Questions for a minibinder against a putative archaeal adenylate kinase

What does a small protein need in order to hold a surface that is greasy and highly charged at once? The target here is a putative adenylate kinase from a Euryarchaeota archaeon; enzymes of this family shuttle phosphate between adenine nucleotides. On the target, I175, V177, V228, L229 and W231 offer nonpolar packing, while acids (E168, E171, D223, D226) and bases (R106, R167) crowd around them. A binder must cover the first group without mismatching the second.

Structures and binding effects alike are computed predictions here, not measurements.

Target sequence: MTRRSGAKTRKKVASRERACCQRGPGDGVASVNPANEDHGPYQRSSAATHLSRSRLCDGVHVALTGTPGTGKSSVGVALERRGYVVIDLDELARREGLIVGRDEARQTDEIDVDALRRAVRVPAKIAFLKGHYSHLMDVNLAIVLRCRPSVLRSRLEERGWPEAKVRENVEAEAIDVILQEATSRLPFVFEIDTSNTTAAQTAERVLAILQGKREGHEPGSVDWSDEVLSWY

The binder has 78 residues. Its helix 2 and helix 3 face the target, and its C-terminal tail lies along target residues near T108 and H132. This is the first baseline: EPEELVNFYRQIDFDGLTADERREVRRSFFKALAEAKKEADDDDDDDDSEEERERLKAAVREVSKILYENFGYELDVI

Predicted complex (target, then binder):
Amino acid sequence: MTRRSGAKTRKKVASRERACCQRGPGDGVASVNPANEDHGPYQRSSAATHLSRSRLCDGVHVALTGTPGTGKSSVGVALERRGYVVIDLDELARREGLIVGRDEARQTDEIDVDALRRAVRVPAKIAFLKGHYSHLMDVNLAIVLRCRPSVLRSRLEERGWPEAKVRENVEAEAIDVILQEATSRLPFVFEIDTSNTTAAQTAERVLAILQGKREGHEPGSVDWSDEVLSWY
Amino acid sequence: EPEELVNFYRQIDFDGLTADERREVRRSFFKALAEAKKEADDDDDDDDSEEERERLKAAVREVSKILYENFGYELDVI
């Protein structure tokens, strides 16, 4: 069995990409309704209509993803309070025995993403899959929670995480790792900056995005380059 | 110059690096940006400084894409 190193998991992500359903660009909201389609054939392809097209056989599955510390759990609780199903993928992976190794250098457990994808069962028409790798599941869209790196550092330090682990995640957020992974896999990806919002406010923005209110949440709408330049 | 920084990172053979070496490449990027920003801030023409700052921001975004292509898979662990 090949040893699983975090540094070389790209091939495993590529393997996951080979298993993806084929979905045409016509499912994408951006190609049809960027700004001003009040008239013409693309007006019938509203964001909500696109999300309900044939690729949504049993419902709308939404990845609630983001770097650890960006607020996924508190937003998940806020969504549950509003009656939505939220599936905690970390809990599912542990319960189903899908942790297949440990990267001792990074002090992290490795999961079998392909097996996890097969293990997900969604009992509702609308469900959120919560986890920093949830965009690798079979989802219709991803909402990537973002957090200013300086704020994220404070949040992770309050968790008592070791400095090296805090630094690794702060750097991952600073270079948009999860955003880029989500956009490389999914045609519908949106961002929410949680640096200065409550979980309830963020949950409201999540639901508004599902309803088609997406202005200001497109990929690239959150940019940490100014903060990165200030670090030195 | 910011474009030279991007070209440097495009030429790195990440497959030949250990995980620790790749983390060091990532950290060195932030240091190189700080040096480039300091040189731009020493310019006494503020109009050129704003233009160079935008070029630096574009370089940050572009190098971030390069680094993701070689580190993104590390986030599939818990």
């Amino acid at each position: 069995m090949t040893r699983r190193s975090g540094a070389k998991t790209r091939k495993k992500v590529a393997s996951r990409e080979r298993a993806c359903c084929q979905r045409g660009p016509g499912d994408g909201v951006a190609s049809v309704n960027p700004a001003n389609e009040d008239h013409g054939p693309y007006q019938r392809s509203s964001a909500a209509t696109h999300l309900s097209r044939s690729r949504l056989c049993d419902g709308v599955h939404v990845a609630l993803t983001g770097t650890p510390g960006t607020g996924k759990s508190s937003v998940g609780v806020a969504l549950e309070r509003r009656g939505y199903v939220v599936i905690d993928l970390d809990e599912l992976a542990r319960r189903e025995g899908l942790i297949v190794g440990r990267d001792e250098a990074r002090q992290t457990d490795e999961i079998d993403v392909d097996a996890l994808r097969r293990a997900v069962r969604v009992p509702a028409k609308i469900a959120f899959l919560k986890g920093h790798y949830s965009h690798l599941m079979d989802v219709n869209l991803a909402i990537v929670l973002r957090c200013r790196p300086s704020v994220l550092r404070s949040r992770l330090e309050e968790r008592g995480w070791p400095e090296a682990k805090v630094r690794e995640n702060v750097e991952a957020e600073a270079i948009d790792v999860i955003l880029q992974e989500a956009t490389s896999r999914l045609p519908f990806v949106f961002e929410i900056d949680t640096s200065n919002t409550t979980a309830a406010q963020t949950a409201e923005r999540v639901l508004a995005i599902l309803q088609g209110k997406r202005e200001g949440h497109e990929p690239g709408s959150v940019d940490w380059s100014d903060e990165v330049l200030s670090w030195y | 110059e910011p474009e030279e920084l991007v070209n440097f990172y495009r030429q790195i053979d990440f497959d030949g690096l250990t995980a620790d070496e790749r983390r060091e490449v990532r950290r060195s990027f932030f240091k190189a940006l700080a040096e480039a920003k300091k040189e731009a801030d020493d310019d006494d023409d503020d109009d050129d400084s704003e233009e160079e700052r935008e070029r630096l921001k574009a370089a940050v975004r572009e190098v971030s894409k390069i680094l993701y292509e070689n580190f993104g898979y590390e986030l599939d662990v818990i």

Each mutant below is built on the baseline of the moment, and a swap is carried forward only if the mutant is predicted to beat it.

Q: Hypothetically, would D15->E/S64->D make this binder worse at binding the target or better? Binder D15 sits in a loop with no steady target contact. S64, on helix 3, packs on target I175, and its backbone hydrogen-bonds to Q180.

A: Worse, by prediction, so the baseline stays. The mutant has no reliably modelled placement, so its new contacts are unknown. A charge at 64 probably suits nonpolar I175 poorly, but the two swaps are not separated.

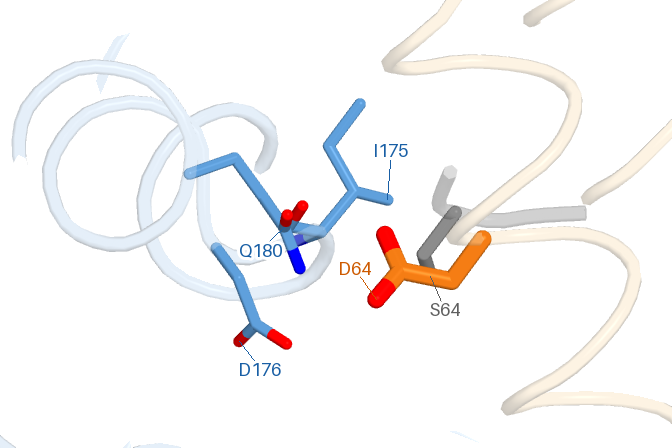
Close-up of S64->D, with the old side chain gray, the new one orange, and target residues I175, D176 and Q180 blue. The close-ups each come from a single predicted structure, whose polar contacts are dashed; a bond that most other predictions lack is treated as absent in the text.

Q: Is Y73->D expected to be affinity-enhancing or affinity-reducing? Y73 lies in the binder's C-terminal loop and has no steady partner on the target.

A: Expected to be neither, so the baseline stays. D73 only grazes target R10. The pose shifts, and V77 trades packing on T108 for packing on A172. With little contact before or after, a small effect is unsurprising.

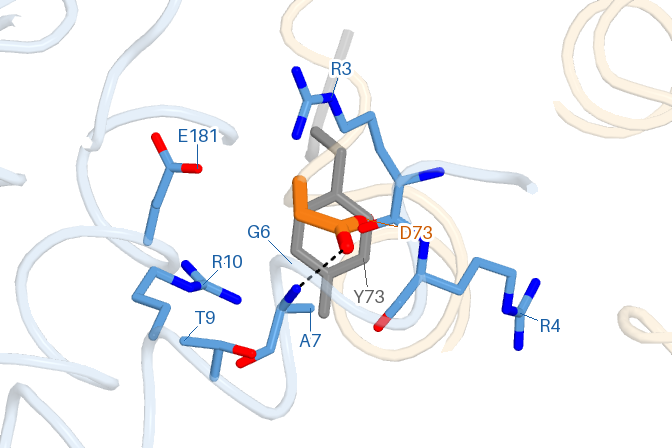
Close-up of Y73->D, with target residues including R4, R10 and E181.

Q: If R23->Q/K57->F/L75->Y were made, would you call the result a stronger or weaker binder? On helix 2, R23 packs on target R106 despite the like charge. On helix 3, K57 packs on S225 and D226 and forms a salt bridge with D226. In the tail, L75 packs on V177, and its backbone hydrogen-bonds to H132.

A: Weaker, as modelled, and the baseline stays. No dependable pose shows what the new side chains touch. Phenylalanine cannot replace lysine's charge opposite D226, which may be part of the cost, but three swaps came together.

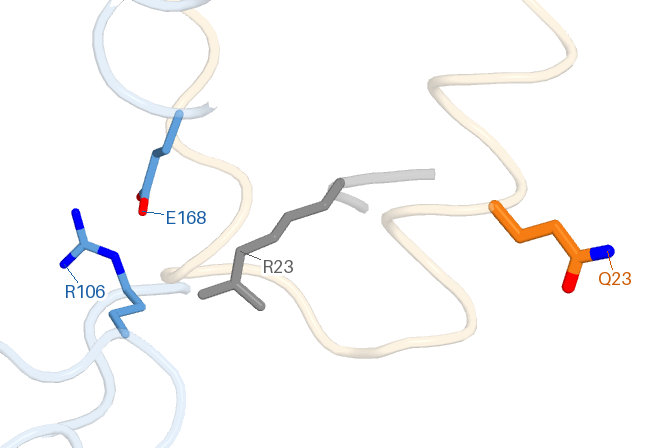
Close-up of R23->Q, the mutant laid onto the earlier design's pose, with target residues R106 and E168.

Q: What does R22->K/Y73->F/E74->S do to the binder's affinity for the target? R22 on helix 2 and Y73 in the tail have no steady contact. E74, also in the tail, sits close to E168, a like charge, while its backbone hydrogen-bonds to R106.

A: Nothing meaningful; predicted affinity holds steady, and the baseline stays. The mutant's placement is too uncertain to read contacts from. R22->K at least preserves charge, but effects of the three swaps could be cancelling one another.

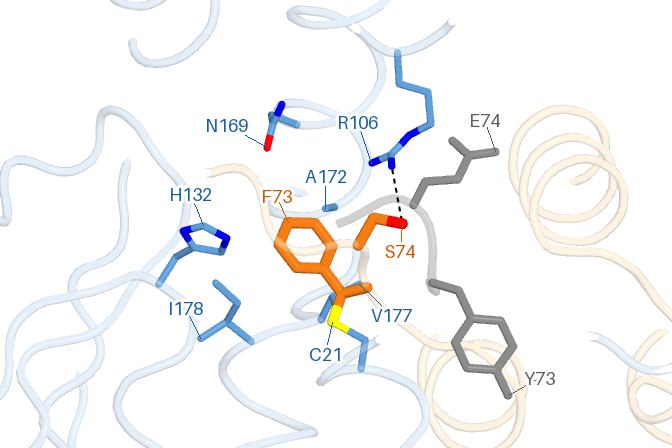
Close-up of Y73->F and E74->S, with target residues including R106, H132, N169 and V177.

Q: Should N70->R be considered a gain-of-binding variant? N70 is near the end of helix 3 and makes no steady contact with the target.

A: No, it is predicted to lose binding, and the baseline stays. This swap is alone, so the loss belongs to it. The cause is less clear: the arginine has no trustworthy modelled position, and the old residue had no contact to lose.

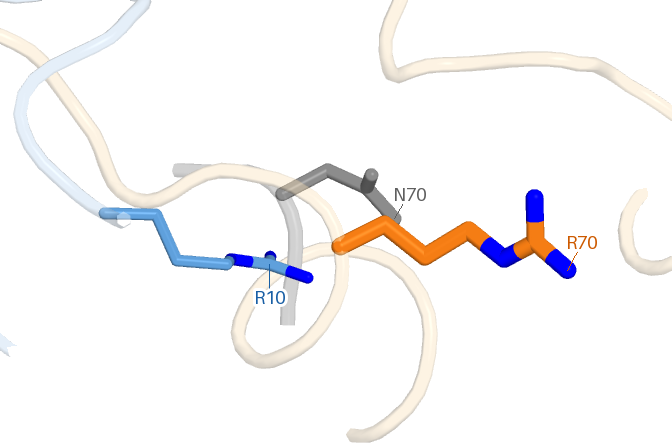
Close-up of N70->R, the mutant laid onto the earlier design's pose, with target residue R10.

Q: Hypothetically, would R23->W/R27->W/E74->V make this binder worse at binding the target or better? R23 lies against target R106. R27, one helical turn along, packs on R167 and forms a salt bridge with E171. E74 is the tail acid near E168.

A: Worse, by prediction; the baseline stays. Again the model settles on no clear pose. Tryptophan at 27 cannot keep the charge pairing with E171, a plausible cost, though nothing here isolates it from the other two swaps.

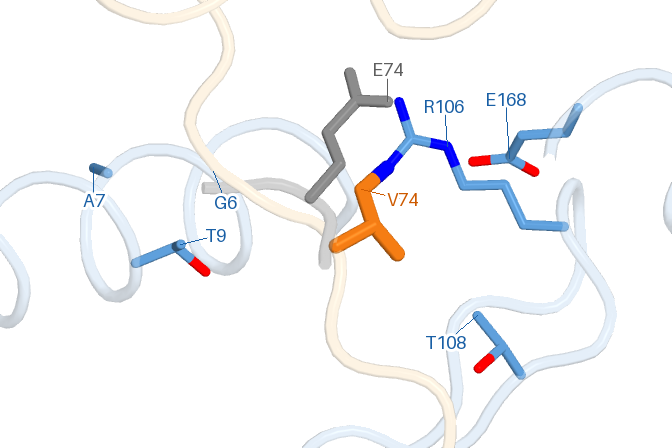
Close-up of E74->V, with target residues including R106, T108 and E168.

Q: Is E74->S, on its own, expected to be affinity-enhancing or affinity-reducing? The baseline still has E74 close to target E168, with its backbone bonded to R106.

A: Expected to be enhancing, and this mutant becomes the baseline. S74 itself only brushes H132. Around it the pose shifts: Y68 gains a hydrogen bond to E181 and F71 packs on E171 and I175, while R27 loses its packing on R167. Removing a negative charge from beside E168 is the likely benefit.

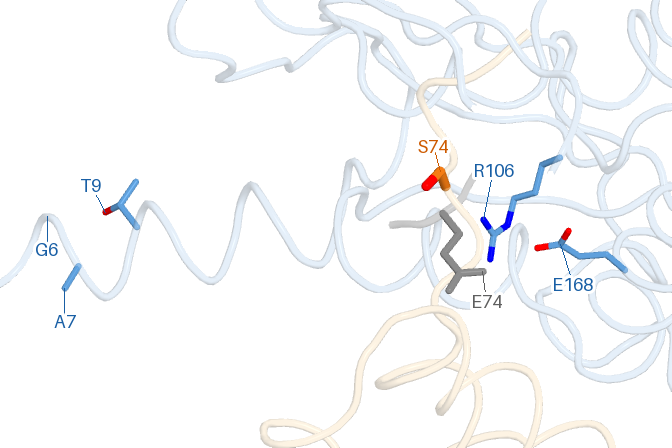
Close-up of E74->S, with target residues including R106 and E168.

Q: If I78->Q were made, would you call the result a stronger or weaker binder? I78 is the binder's last residue. It packs on target D90, R94, I99, I111 and Y133, and its backbone pairs with that of D109.

A: Weaker, as modelled, so the baseline stays. Q78 moves to P68 and H132, leaving the old partners behind. R26 also loses its salt bridge with E171, and Y68 its bond to E181. A polar side chain is probably a poor match for a spot lined by I99 and I111.

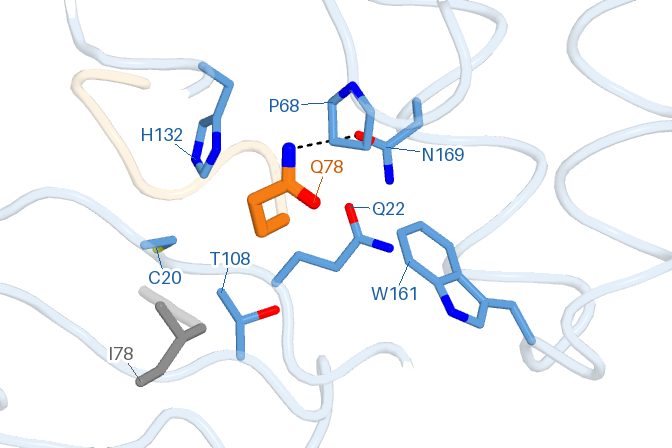
Close-up of I78->Q, the old binder laid onto the new pose, with target residues including P68, T108 and H132.

Q: What does V77->L do to the binder's affinity for the target? V77, next to the end of the tail, packs on T108, D109 and E110, and its backbone hydrogen-bonds to H132.

A: Lowers it, by prediction; the baseline stays. L77 scarcely meets T108, and contacts elsewhere go too: Y68 with E181, F71 with E171, Y73 with E168. The extra size seems to find no packing place in this pose.

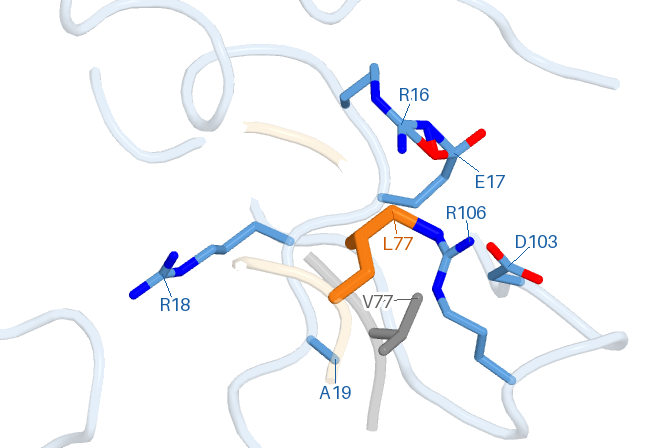
Close-up of V77->L, the old binder laid onto the new pose, with target residues including A19, D103 and R106.

Q: Should K31->E/Y73->F be considered a gain-of-binding variant? K31, on helix 2, has no steady contact. In the present baseline Y73 packs on E168, N169, A172 and V177 and hydrogen-bonds to N169.

A: No, it is predicted to lose binding, and the baseline stays. E31 still touches nothing steadily. F73 packs on I175 and V177, but without a hydroxyl it cannot keep the bond to N169, which may explain some of the loss. The pairing leaves the shares unsettled.

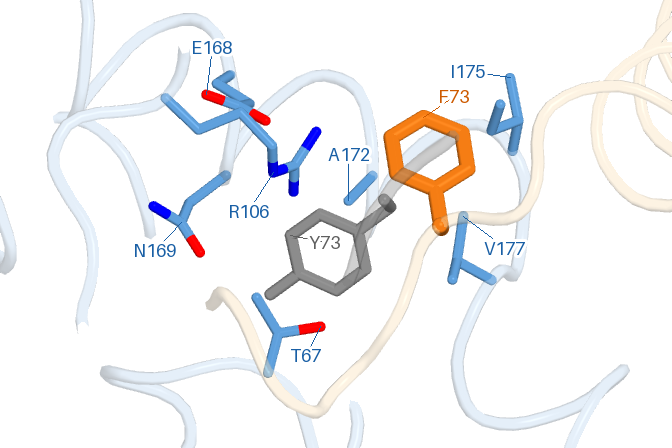
Close-up of Y73->F, with target residues including E168, N169, I175 and V177.

Q: Hypothetically, would R23->F/V60->F make this binder worse at binding the target or better? R23 still sits near target R106, a like charge. V60, midway along helix 3, packs on S225 and L229.

A: Better, by prediction, and both swaps enter the baseline. F60 packs on I175, S225 and V228, while F23 just touches E168. K37 also gains packing on Y232, and R53 on L229. The larger aromatic at 60 likely covers more nonpolar surface, though the swaps are not tested apart.

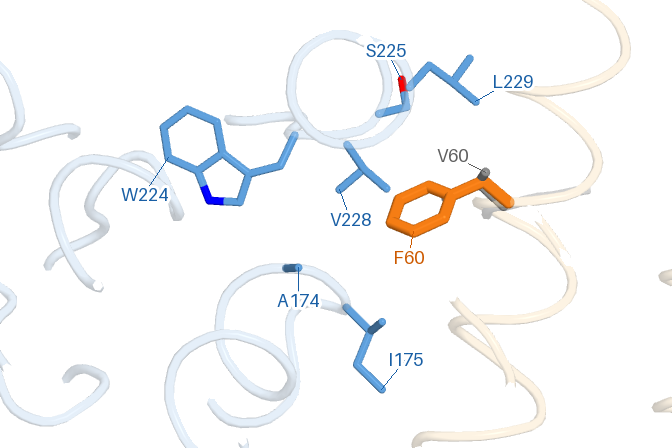
Close-up of V60->F, with target residues including I175, S225, V228 and L229.

Q: Is K31->F/A34->V expected to be affinity-enhancing or affinity-reducing? K31 has no steady contact, while A34, one turn further along helix 2, packs on target Y232.

A: Expected to be strongly reducing; the baseline stays. The model offers no firm pose to explain so large a drop. Added bulk at 34 may crowd Y232, but the exposed phenylalanine at 31 is an equally open suspect.

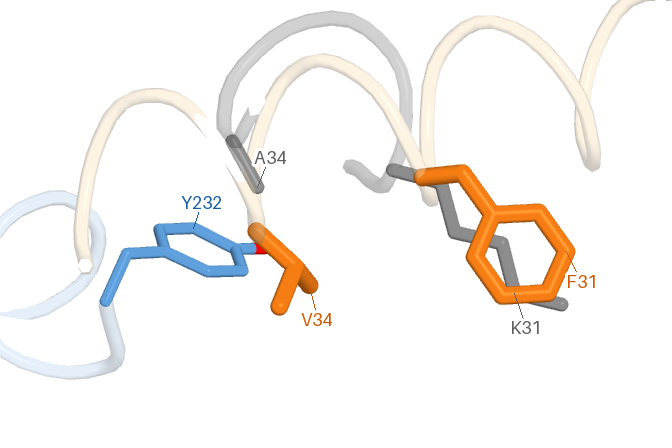
Close-up of K31->F and A34->V, the mutant laid onto the earlier design's pose, with target residue Y232.

Q: If K57->R/Y68->F/N70->Q were made, would you call the result a stronger or weaker binder? K57 packs on S225, D226 and L229 and forms a salt bridge with D226. Y68 packs on V177, Q180 and E181 and hydrogen-bonds to S184. N70 grazes K8.

A: Weaker, as modelled, and the baseline stays. R57 keeps the salt bridge but not L229; F68 keeps its packing but not the bond to S184; Q70 grazes A7. Meanwhile R53 loses its own salt bridge with D226. That lost charge pairing may matter, but the contacts do not say which swap causes it.

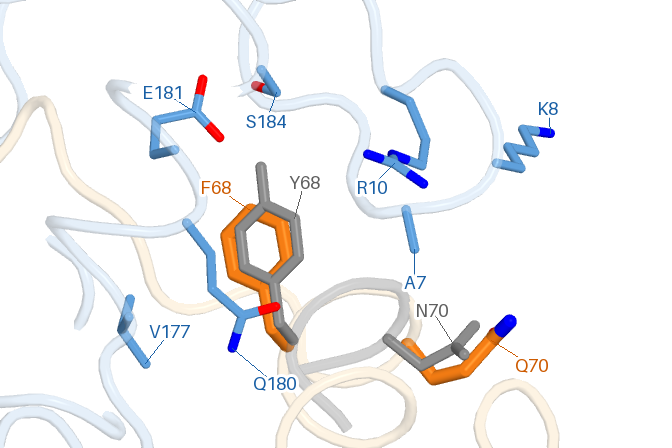
Close-up of Y68->F and N70->Q, with target residues including K8, V177, E181 and S184.

Q: What does Y68->V do to the binder's affinity for the target? Y68 has the contacts just described, including the bond to S184.

A: Raises it, by prediction, and V68 joins the baseline. It packs on I175, V177 and Q180, giving up E181 and S184. A compact nonpolar side chain probably suits I175 and V177. Still, the tail loses contacts, including L75 with H132 and I178, so the contact list alone would not foretell this gain.

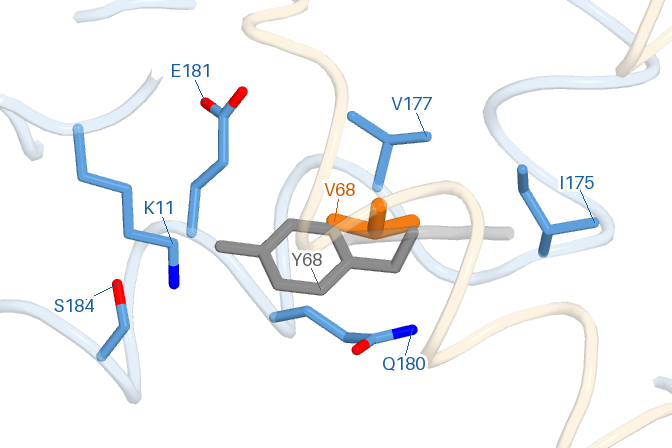
Close-up of Y68->V, with target residues including I175, V177, E181 and S184.

Q: Should R10->K be considered a gain-of-binding variant? R10 of the binder is on helix 1, with no steady contact to the target.

A: No, binding is predicted to be neutral, and the baseline stays. K10 also makes no steady contact, and L75 picks up packing on L136. One positive charge replaces another away from the interface, so little change is reasonable.

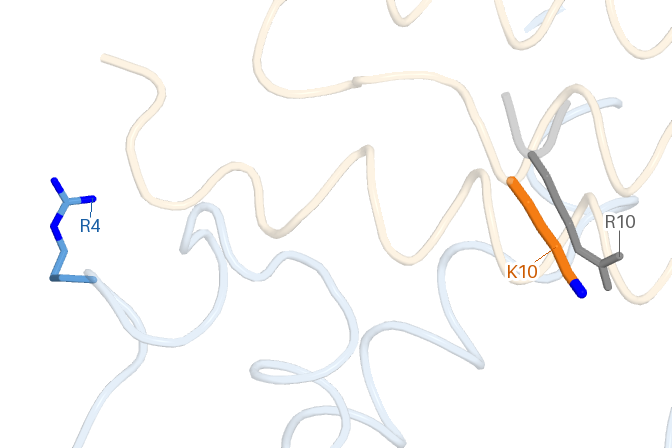
Close-up of R10->K, with target residue R4.

Q: Hypothetically, would R26->L/K31->E/D76->M make this binder worse at binding the target or better? R26, on helix 2, packs on I175, and its side chain hydrogen-bonds to the backbone of E168. K31 touches nothing steadily. D76, in the tail, has a salt bridge with R106 and a backbone bond to T108, but lies near E110, a like charge.

A: Better, by prediction, and all three swaps enter the baseline. L26 packs on E171 and I175, M76 packs on V177, and E31 remains without contact. Y73 moves from V177 to L136. Nonpolar side chains against I175 and V177 are the likely gain, apparently outweighing the lost polar contacts; the shares are unknown.

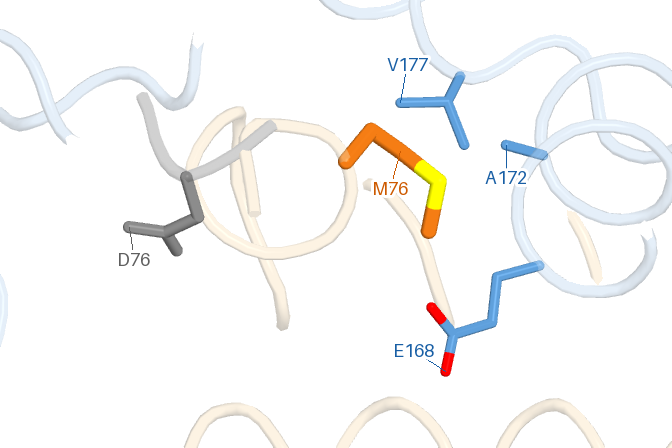
Close-up of D76->M, the old binder laid onto the new pose, with target residues E168, A172 and V177.

Q: Is R53->Y/R61->K/V77->L expected to be affinity-enhancing or affinity-reducing? On helix 3, R53 forms a salt bridge with D226 and packs on L229; R61 forms one with D223 and hydrogen-bonds to S225. In the tail, V77 grazes A19, T108 and H132.

A: Expected to be enhancing, and the trio is carried forward. Y53 hydrogen-bonds to D226 and still packs on L229. K61 keeps the salt bridge with D223. L77 now packs on P68, N169 and A172, unlike the same swap in the earlier pose, so the larger nonpolar side chain may help here. No single swap can claim the gain.

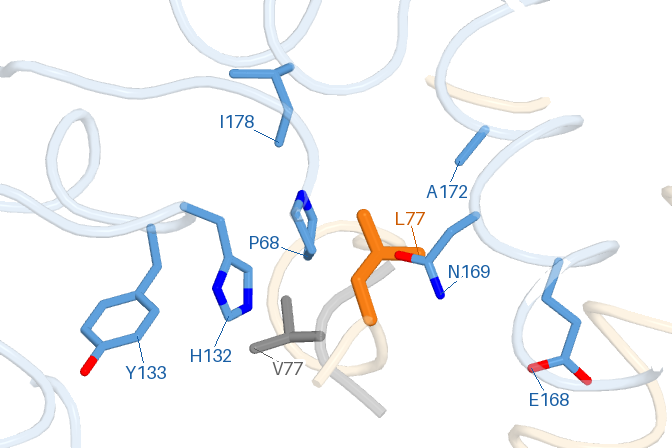
Close-up of V77->L, with target residues including P68, H132, N169 and A172.

That last mutant is the best design overall, predicted to bind far better than the starting one: EPEELVNFYRQIDFDGLTADERFEVLRSFFEALAEAKKEADDDDDDDDSEEEYERLKAAFKEVSKILVENFGYSLMLI

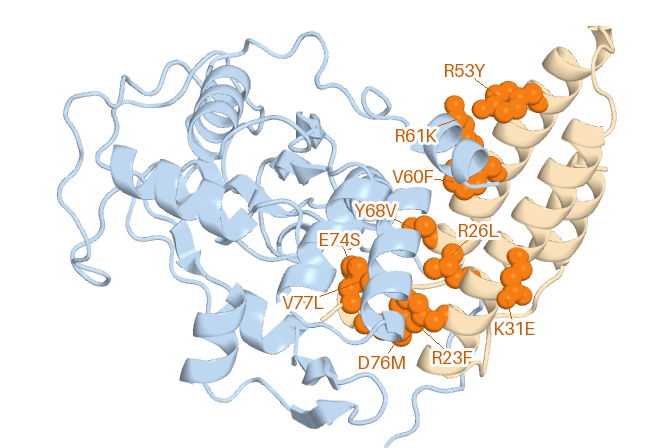
The whole final complex, target pale blue and binder pale orange, with side chains that differ from the start shown as orange spheres.

So what does this target want from a binder? The predictions favor a nonpolar core on helices 2 and 3. In the final model, L26, F30, F60, L67 and V68 gather around target I175, with L33 and L56 on L229. Valine at 68 has the firmest support, having been swapped alone; phenylalanine at 60 and leucine at 26 arrived with other swaps. Position 34 packs on Y232 and is best kept small, though the evidence there is a pair.

At the rim, the predictions favor matching the acids: K57 with D226, K61 with D223, and a tyrosine at 53 that can both bond to D226 and pack on L229. Both replacements of K57 fall in weaker groups, so keeping that lysine is prudent rather than proven.

In the tail, an uncharged, small serine at 74 is favored over an acid facing E168. Leucine at 77 depends on its surroundings, losing alone and later appearing in a stronger trio. Tyrosine at 73 is reasonable to keep, since phenylalanine never appears in a predicted gain.

What to avoid: arginine at 70, a polar end at 78 and, more tentatively, a charge at 64 or bulk at 31 and 34. A good binder here, as far as computation can tell, puts grease on grease, sets bases against acids, and keeps its own acids away from the target's.